# Substitutions in a minibinder against a DUF4296 domain-containing protein

The target is a DUF4296 domain-containing protein from Bacteroidota.

Target sequence: MRKSLVFSLWCLAALLFSCGEKVKEQPSLSNEKISHIMADLFTAEAATNGLSGYPKDSLMQVYFKQVLDMHGVSKEEYEKDLRLISNDLPRMEAIVKNAEALLSPEKKEENTENK

Starting binder: QISTKILIRKLVMGIIIFANSSDDPEVIAPAAKEIIEMLEKLYDKYKREFEEIEEEEDDDDVEEEVEEAKATLGMIRILISAFRFIFFFFVNNN

Here is the predicted structure of the unmutated complex.
């Protein structure tokens, strides 16, 4: 149709390549994985709600490692990806919304309606 | 009380600082703490607004508003939890 559109896409790609400096800032974890980790961390923190002060802080540290270990993710990797999605607010919102949906018993998944 | 606009501005500023901290614990930990404090204040403010909405009833627009408010409150709680874990990670690894 319009050859200028094709050239614009090519120029955009070349621009990304030339000025792609510091564009390797994509999260290493998928949105879905981050959502599951957030949901699991929220559940783990809820398990500390009978504690306060240092005992709560100490147990939260233990749970942080345990949840991340179950997902095969280091604390540094998770923290970095959280920083990266914080620069992309629509993506951050989508990830957090998905995590909220995972924790909501009323908003159950229906792809398997009868088991 | 503190206006919602001021709370959101402080929250966004904290998120920007956190996002650009480059692994510096002296920047990350205070930014996470600020984010948590602003989210807690926003949660309390939105929860009061939600309680006012719940007292209005029998309207389909109100039902949709209630669902959106519940989702927003849940999302704020998840964010608070996420940044609490980040805060404790950097405070205790110091």
């Amino acid at each position: 149709m319009r050859k200028s559109l094709v050239f614009s896409l090519w120029c955009l790609a070349a621009l990304l390549f030339s000025c792609g400096e510091k564009v390797k800032e994509q999260p290493s974890l998928s949105n879905e994985k981050i959502s599951h980790i957030m949901a699991d961390l929220f559940t783990a923190e809820a398990a500390t709600n009978g504690l306060s002060g240092y005992p709560k802080d100490s147990l939260m540290q233990v749970y942080f490692k345990q949840v991340l270990d179950m997902h095969g993710v280091s604390k540094e990797e998770y923290e970095k990806d959280l920083r990266l999605i914080s620069n992309d607010l629509p993506r951050m919102e989508a990830i957090v919304k998905n995590a909220e949906a995972l924790l909501s018993p009323e908003k159950k998944e229906e792809n398997t309606e009868n088991k | 009380q503190i206006s919602t606009k001021i709370l959101i501005r402080k929250l966004v500023m904290g998120i920007i600082i956190f996002a650009n901290s480059s692994d510096d614990p002296e920047v990350i930990a205070p930014a996470a703490k600020e984010i948590i404090e602003m989210l807690e204040k926003l949660y309390d403010k939105y929860k009061r607004e939600f309680e006012e909405i719940e007292e209005e009833e029998d309207d389909d627009d109100v039902e949709e508003e209630v669902e959106e408010a519940k989702a927003t409150l849940g999302m704020i709680r998840i964010l608070i939890s996420a940044f609490r874990f980040i805060f404790f990670f950097f405070v205790n690894n110091n």

All structures and outcomes here are computed predictions, not laboratory measurements.

## Helix 1, the adjoining loop and helix 3

The first variant combines D23S and A82D. Binder Asp23 forms a salt bridge with target Arg83 near Glu79, while binder Ala82 grazes target Met38 and Tyr78. The predicted verdict is strongly detrimental. No reliable pose emerges, possibly because a salt bridge disappears and a charge enters largely nonpolar surroundings.

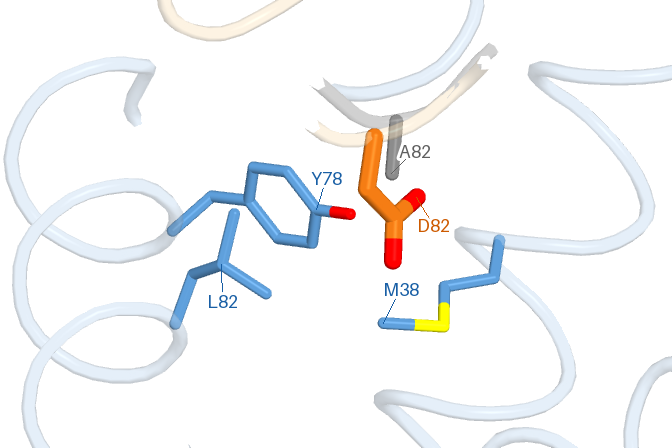
A82D overlaid on the earlier pose, with the old side chain gray, the new one orange and target Met38, Tyr78 and Leu82 blue. Each close-up shows one of several predicted models, with close polar atoms joined by dashes; a bond that most other predictions lack is treated as absent in the text.

I15H and M75I alter residues resting against target Ser86 and against Val96, Lys97 and Glu100, respectively. This variant's predicted binding falls far below the starting design's. Ile75 keeps those partners, but binder His15 and Ala19 both leave target Ser86, suggesting that helix 1 loosens.

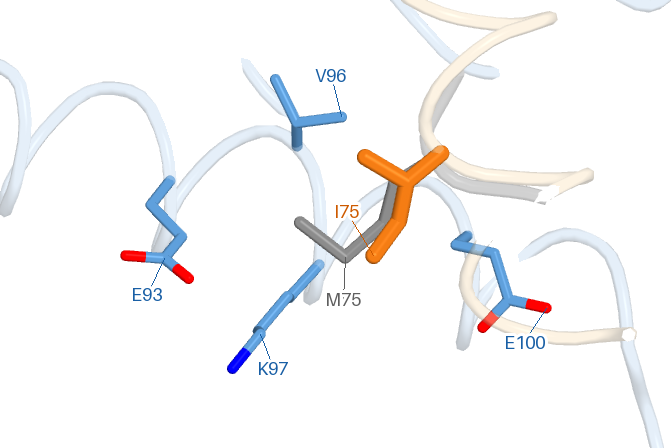
M75I beside target Val96, Lys97 and Glu100.

F18T replaces a ring lying against target Leu82, Arg83 and Ser86, and N92A trims a contact with target Gln61. As a result, much predicted affinity is lost. The pose shifts, Thr18 finds no steady partner and Ala92 only brushes Gln61. The ring may help seat helix 1.

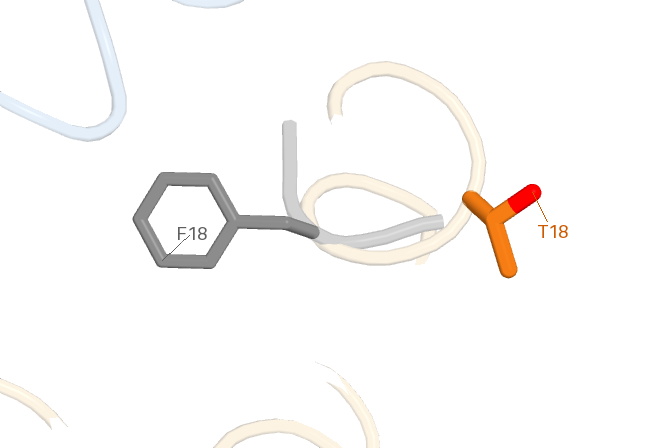
F18T, with the old binder overlaid on the new pose.

M75Y and N92Y put tyrosines where methionine meets target Val96, Lys97 and Glu100 and asparagine meets target Gln61. With both included, the binder is expected to underperform the starting design badly. It docks differently: Tyr92 hydrogen-bonds to target Asp57 and contacts Met60, Gln61 and Phe64, while Tyr75 merely skims target Leu89 and Glu93. The added bulk may not fit the original arrangement.

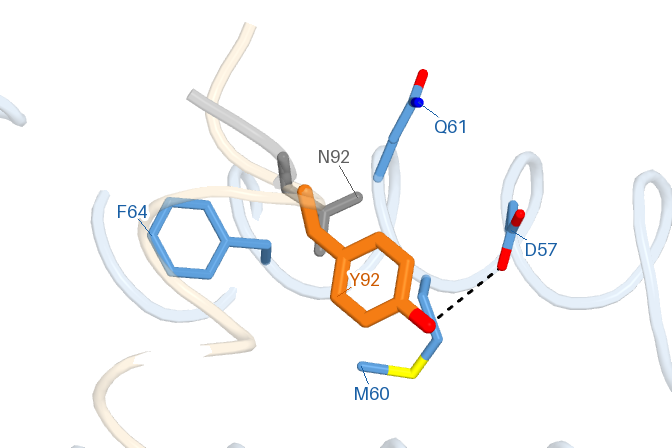
N92Y in the new pose beside target Asp57, Met60, Gln61 and Phe64.

M75I returns at the same patch with S81A, whose serine touches target Phe42 and hydrogen-bonds to Glu45. The computed verdict is detrimental. Ala81 touches both but cannot form that bond, Ile75 loses target Lys97, and binder Arg84 nears the like-charged target Lys56. Any of these could contribute.

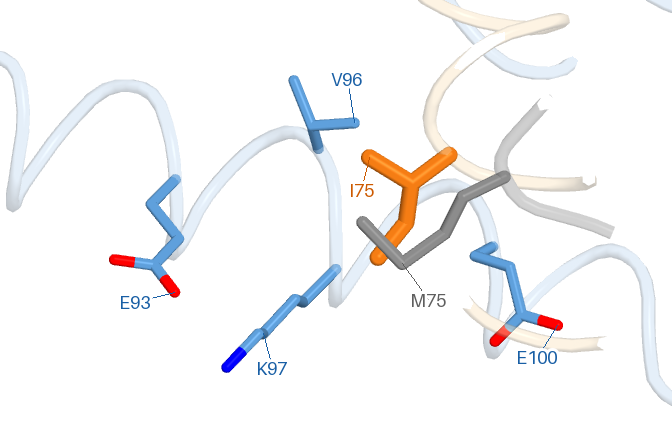
M75I near target Glu93, Val96, Lys97 and Glu100.

M75K changes the methionine over target Val96, and F85Q replaces a ring nestled among target Leu41, Glu45, Met60 and Phe64. Modelled binding trails the starting design's by a wide margin. No dependable pose is found, plausibly because two hydrophobic contacts turn polar together.

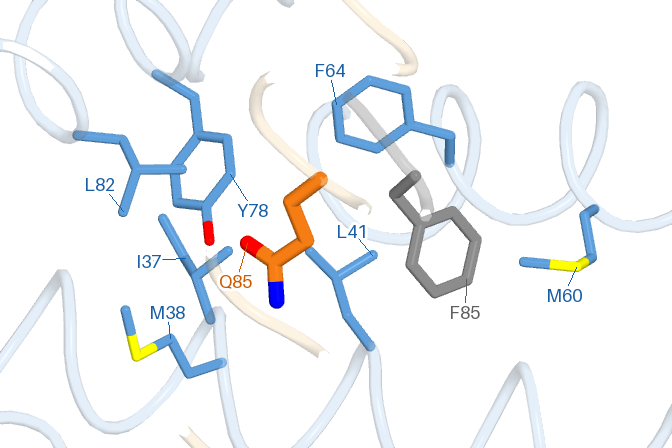
F85Q overlaid on the earlier pose near target Leu41, Met60 and Phe64.

F18S removes the ring against target Leu82, Arg83 and Seine-free packing surface at Ser86, and D23L removes the salt bridge to Arg83. Predicted affinity drops sharply as a result. The binder's placement becomes uncertain, perhaps because both holds on target Arg83 are gone.

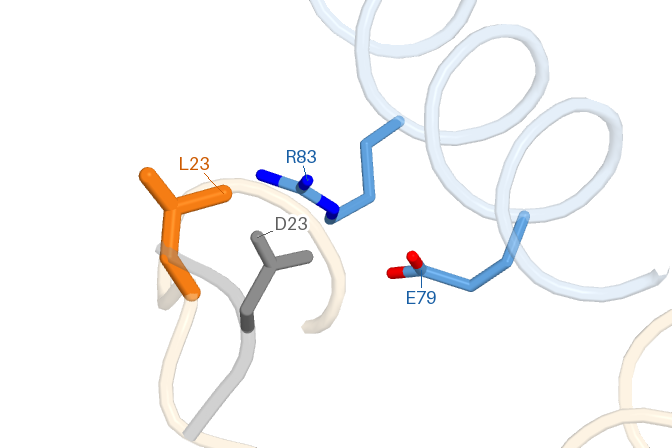
D23L overlaid on the earlier pose near target Glu79 and Arg83.

A19P alters a contact with target Ser86, while I78V shortens a residue surrounded by target Met38, Phe42, Val96, Ala99, Glu100 and Leu103. Carrying both, the binder is predicted to fare far worse than the starting design. It has no convincing pose. Proline may distort helix 1, and valine may underfill the pocket.

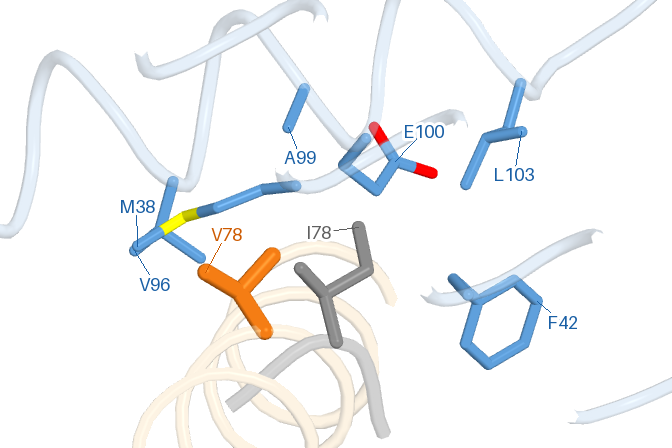
I78V overlaid on the earlier pose among target Met38, Phe42, Val96 and Leu103.

## Helix 3 and its neighboring helices

I28N changes a helix 2 residue that grazes target Glu79, and M75T changes the contact with target Val96, Lys97 and Glu100. The pair is predicted to be highly detrimental. No pose is trustworthy, possibly because threonine reaches less far than methionine and suits helices less well.

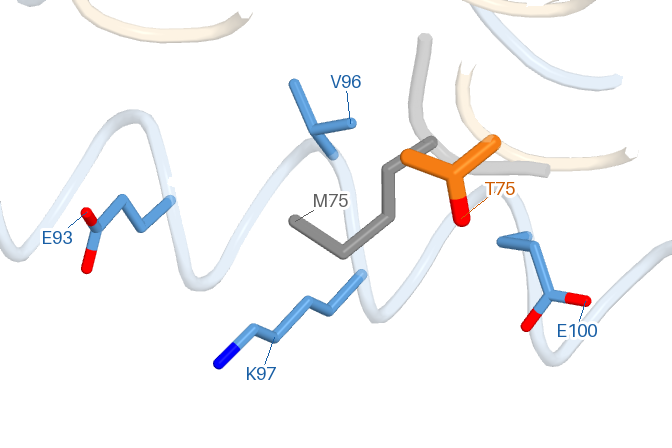
M75T beside target Val96, Lys97 and Glu100.

A71K lengthens a residue just reaching target Glu100, and F89W enlarges a ring against target Phe64, Lys75 and Glu76. This variant's predicted binding outperforms the starting design's, and both substitutions are carried forward. Lys71 now rests on Glu100, while Trp89 adds target Glu79 to its contacts. Complementary charge, a broader ring or both may be responsible.

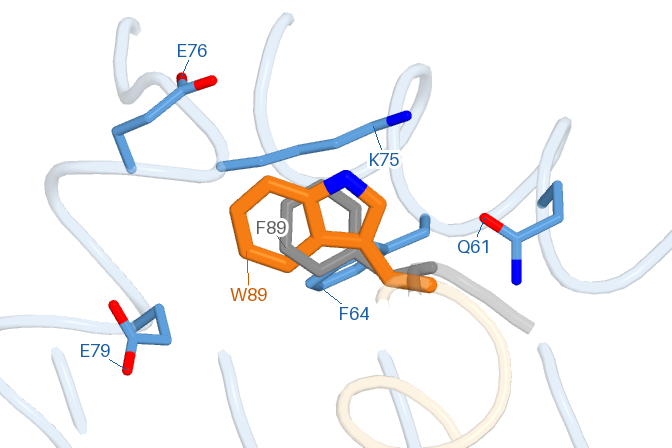
F89W beside target Phe64, Lys75, Glu76 and Glu79.

A82N replaces the alanine skimming target Met38 and Tyr78, and F90Y modifies a ring against target Glu79. Relative to the best design so far, predicted affinity is neither gained nor lost, and the pair is set aside. Asn82 hydrogen-bonds to Tyr78 and the Met38 backbone and contacts target Leu41, while Tyr90 hydrogen-bonds to Glu79. The new bonds may only repay the cost of shedding water.

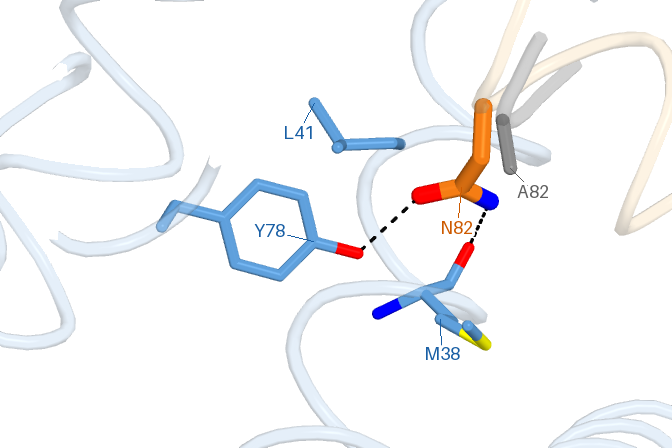
A82N among target Met38, Leu41 and Tyr78.

M75W enlarges the residue over target Val96, Lys97 and Glu100, while F85L shrinks the one against target Leu41, Glu45, Met60 and Phe64. With these included, the binder is expected to lag far behind the best design so far. No clear pose emerges. Tryptophan may crowd its site, and leucine may leave a gap.

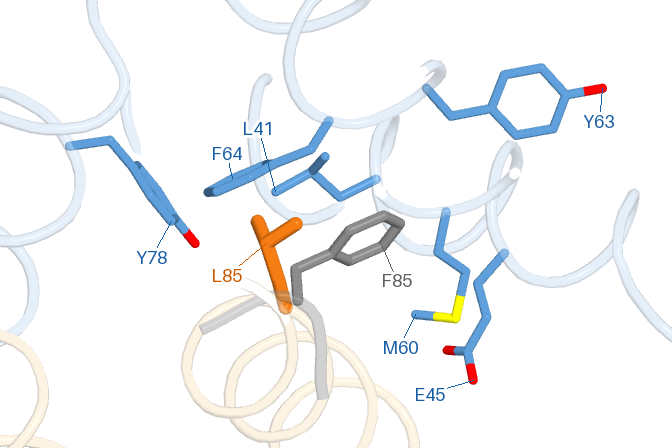
F85L overlaid on the earlier pose near target Leu41, Met60 and Phe64.

I28V alters a faint contact with target Glu79, and R77P replaces an arginine lying on target Phe42. The computed verdict is severely detrimental. Val28 brushes target Arg83 and Pro77 still meets Phe42, but the pose shifts and binder Lys71 and Met75 lose target Glu100. Proline probably disturbs helix 3.

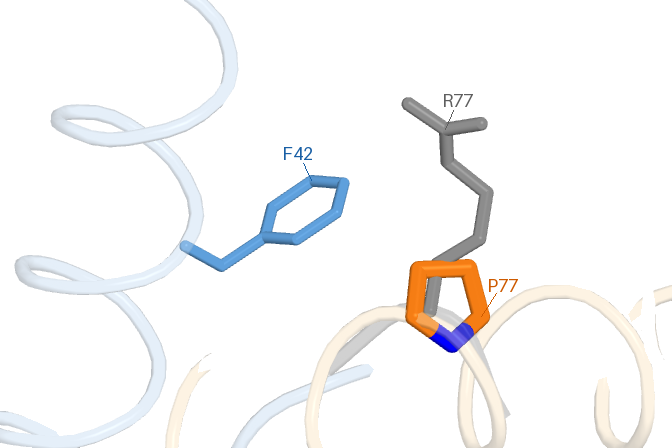
R77P beside target Phe42.

I15L reshapes a residue now touching target Ser86 and Leu89, and A82F replaces the alanine near target Met38 and Tyr78. Modelled binding greatly underperforms that of the best design so far. Leu15 scarcely reaches Leu89. Phe82 meets target Met38 and Leu82, but binder Ile86 and Trp89 lose contacts, suggesting that the ring wedges the surfaces apart.

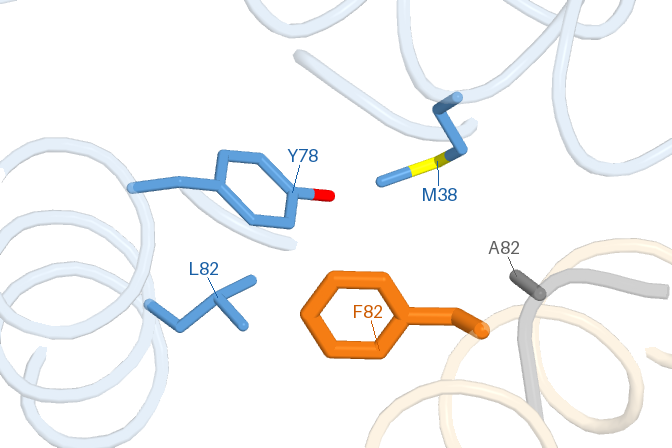
A82F among target Met38, Tyr78 and Leu82.

R9E reverses a charge with no steady target partner, and L79K replaces a leucine against target Val96. The result is a large loss of predicted affinity. The binder cannot be placed reliably, perhaps because lysine brings charge to a hydrophobic contact, although Glu9 could also contribute.

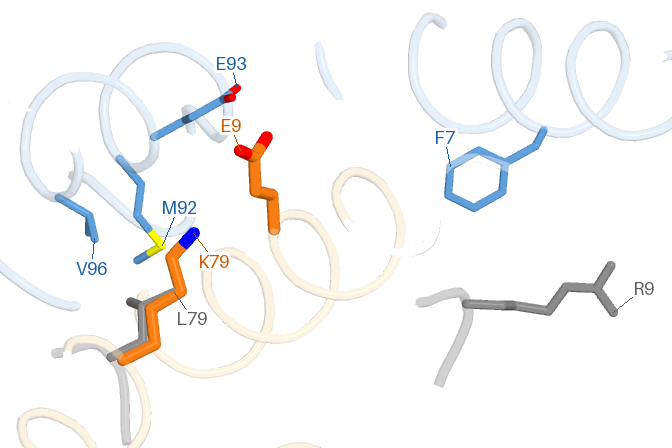
L79K and R9E overlaid on the earlier pose near target Met92, Glu93 and Val96.

A82N, at the light contact with target Met38 and Tyr78, now accompanies F88N. Binder Phe88 lies against target Asp57 and Met60, with a backbone hydrogen bond to Gln61. With this pair, the binder is predicted to outbind the best design so far, and both are kept. Asn82 again bonds to Tyr78 and the Met38 backbone, Asn88 hydrogen-bonds to Asp57, and binder Phe85 gains target Ala44. An amide may suit Asp57 better than a ring does, though neither substitution is tested alone.

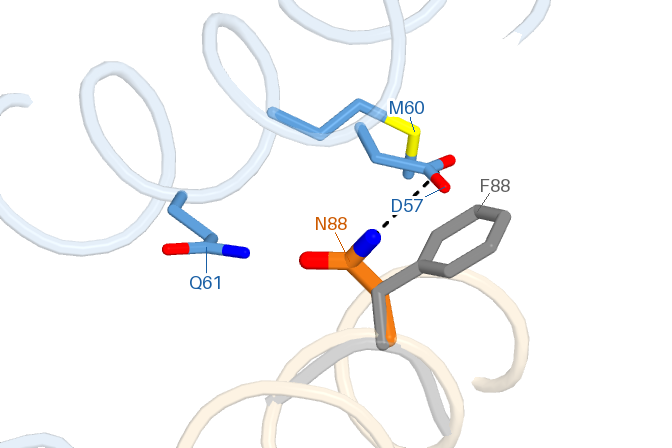
F88N beside target Asp57, Met60 and Gln61.

## The rim and center of the interface

I8M changes a residue without a steady target contact, and I15L again changes the one against target Ser86 and Leu89. The predicted verdict is inconsequential, and neither is retained. Met8 stays unengaged, while Leu15 trades Leu89 for target Met92, which binder Phe83 loses. This tolerance suggests that A82F drove the earlier loss alongside I15L.

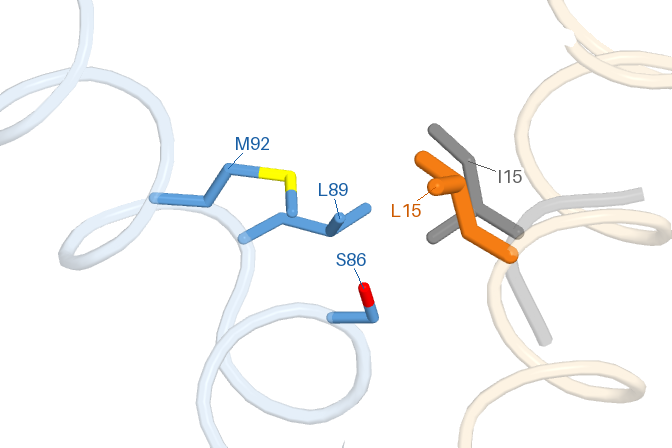
I15L beside target Ser86, Leu89 and Met92.

I8M, away from the contacts, next joins G74L, whose glycine just reaches target Glu100. Predicted binding parallels that of the best design so far, which stays unchanged. Met8 again finds no partner, and Leu74 meets target Phe42 and Glu100. The contacts do not explain why this packing brings no gain.

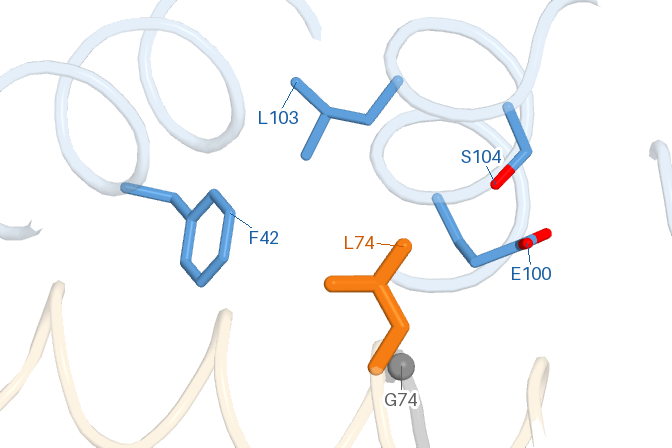
G74L near target Phe42, Glu100 and Leu103.

N82Q lengthens the amide bonded to target Met38 and Tyr78, and F85E replaces the ring among target Leu41, Ala44, Glu45, Met60 and Phe64. Predicted affinity consequently falls steeply. No credible pose remains. Glutamate likely suits a hydrophobic pocket beside Glu45 poorly, and glutamine may overshoot its partners.

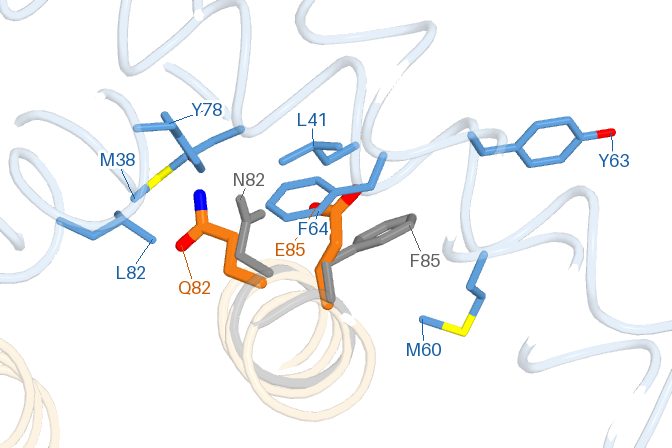
F85E and N82Q overlaid on the earlier pose near target Met38, Leu41, Phe64 and Tyr78.

## The whole interface

The best design overall carries A71K, A82N, F88N and F89W, and is predicted to bind better than the start, with a confidently modelled interface.

Final binder: QISTKILIRKLVMGIIIFANSSDDPEVIAPAAKEIIEMLEKLYDKYKREFEEIEEEEDDDDVEEEVEEAKKTLGMIRILISNFRFIFNWFVNNN

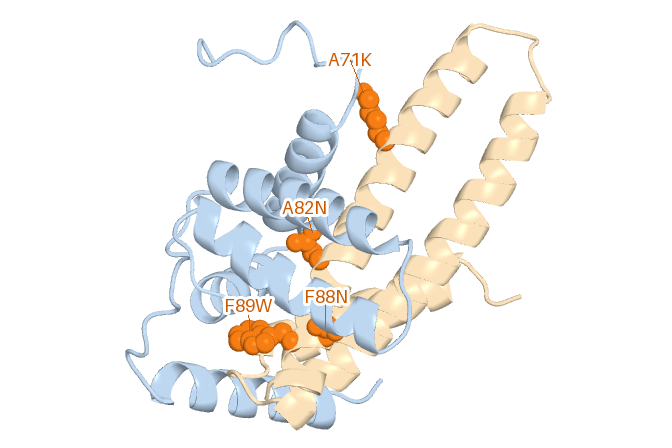
The final complex, with the target pale blue, the binder pale orange and substituted side chains as orange spheres.

Because substitutions come in pairs, preferences at single positions are inferences. The predictions favor a hydrophobic face on binder helix 3: flexible Met75 over target Val96, Ile78 among target Met38, Phe42 and Leu103, Leu79 against Val96, and aromatic Phe85 among target Leu41, Met60 and Phe64. Binder Phe18 and Asp23 add a second hold around target Arg83, while binder position 15 accepts isoleucine or leucine.

Around this core, they favor compact polar side chains with specific partners: Ser81 for target Glu45, Asn82 for target Met38 and Tyr78, and Asn88 for target Asp57. Lysine at binder position 71 and tryptophan at 89 are favored together. They disfavor prolines in the contacting helices, charged or smaller replacements for the hydrophobic anchors, and an acid or bulky ring at binder position 82.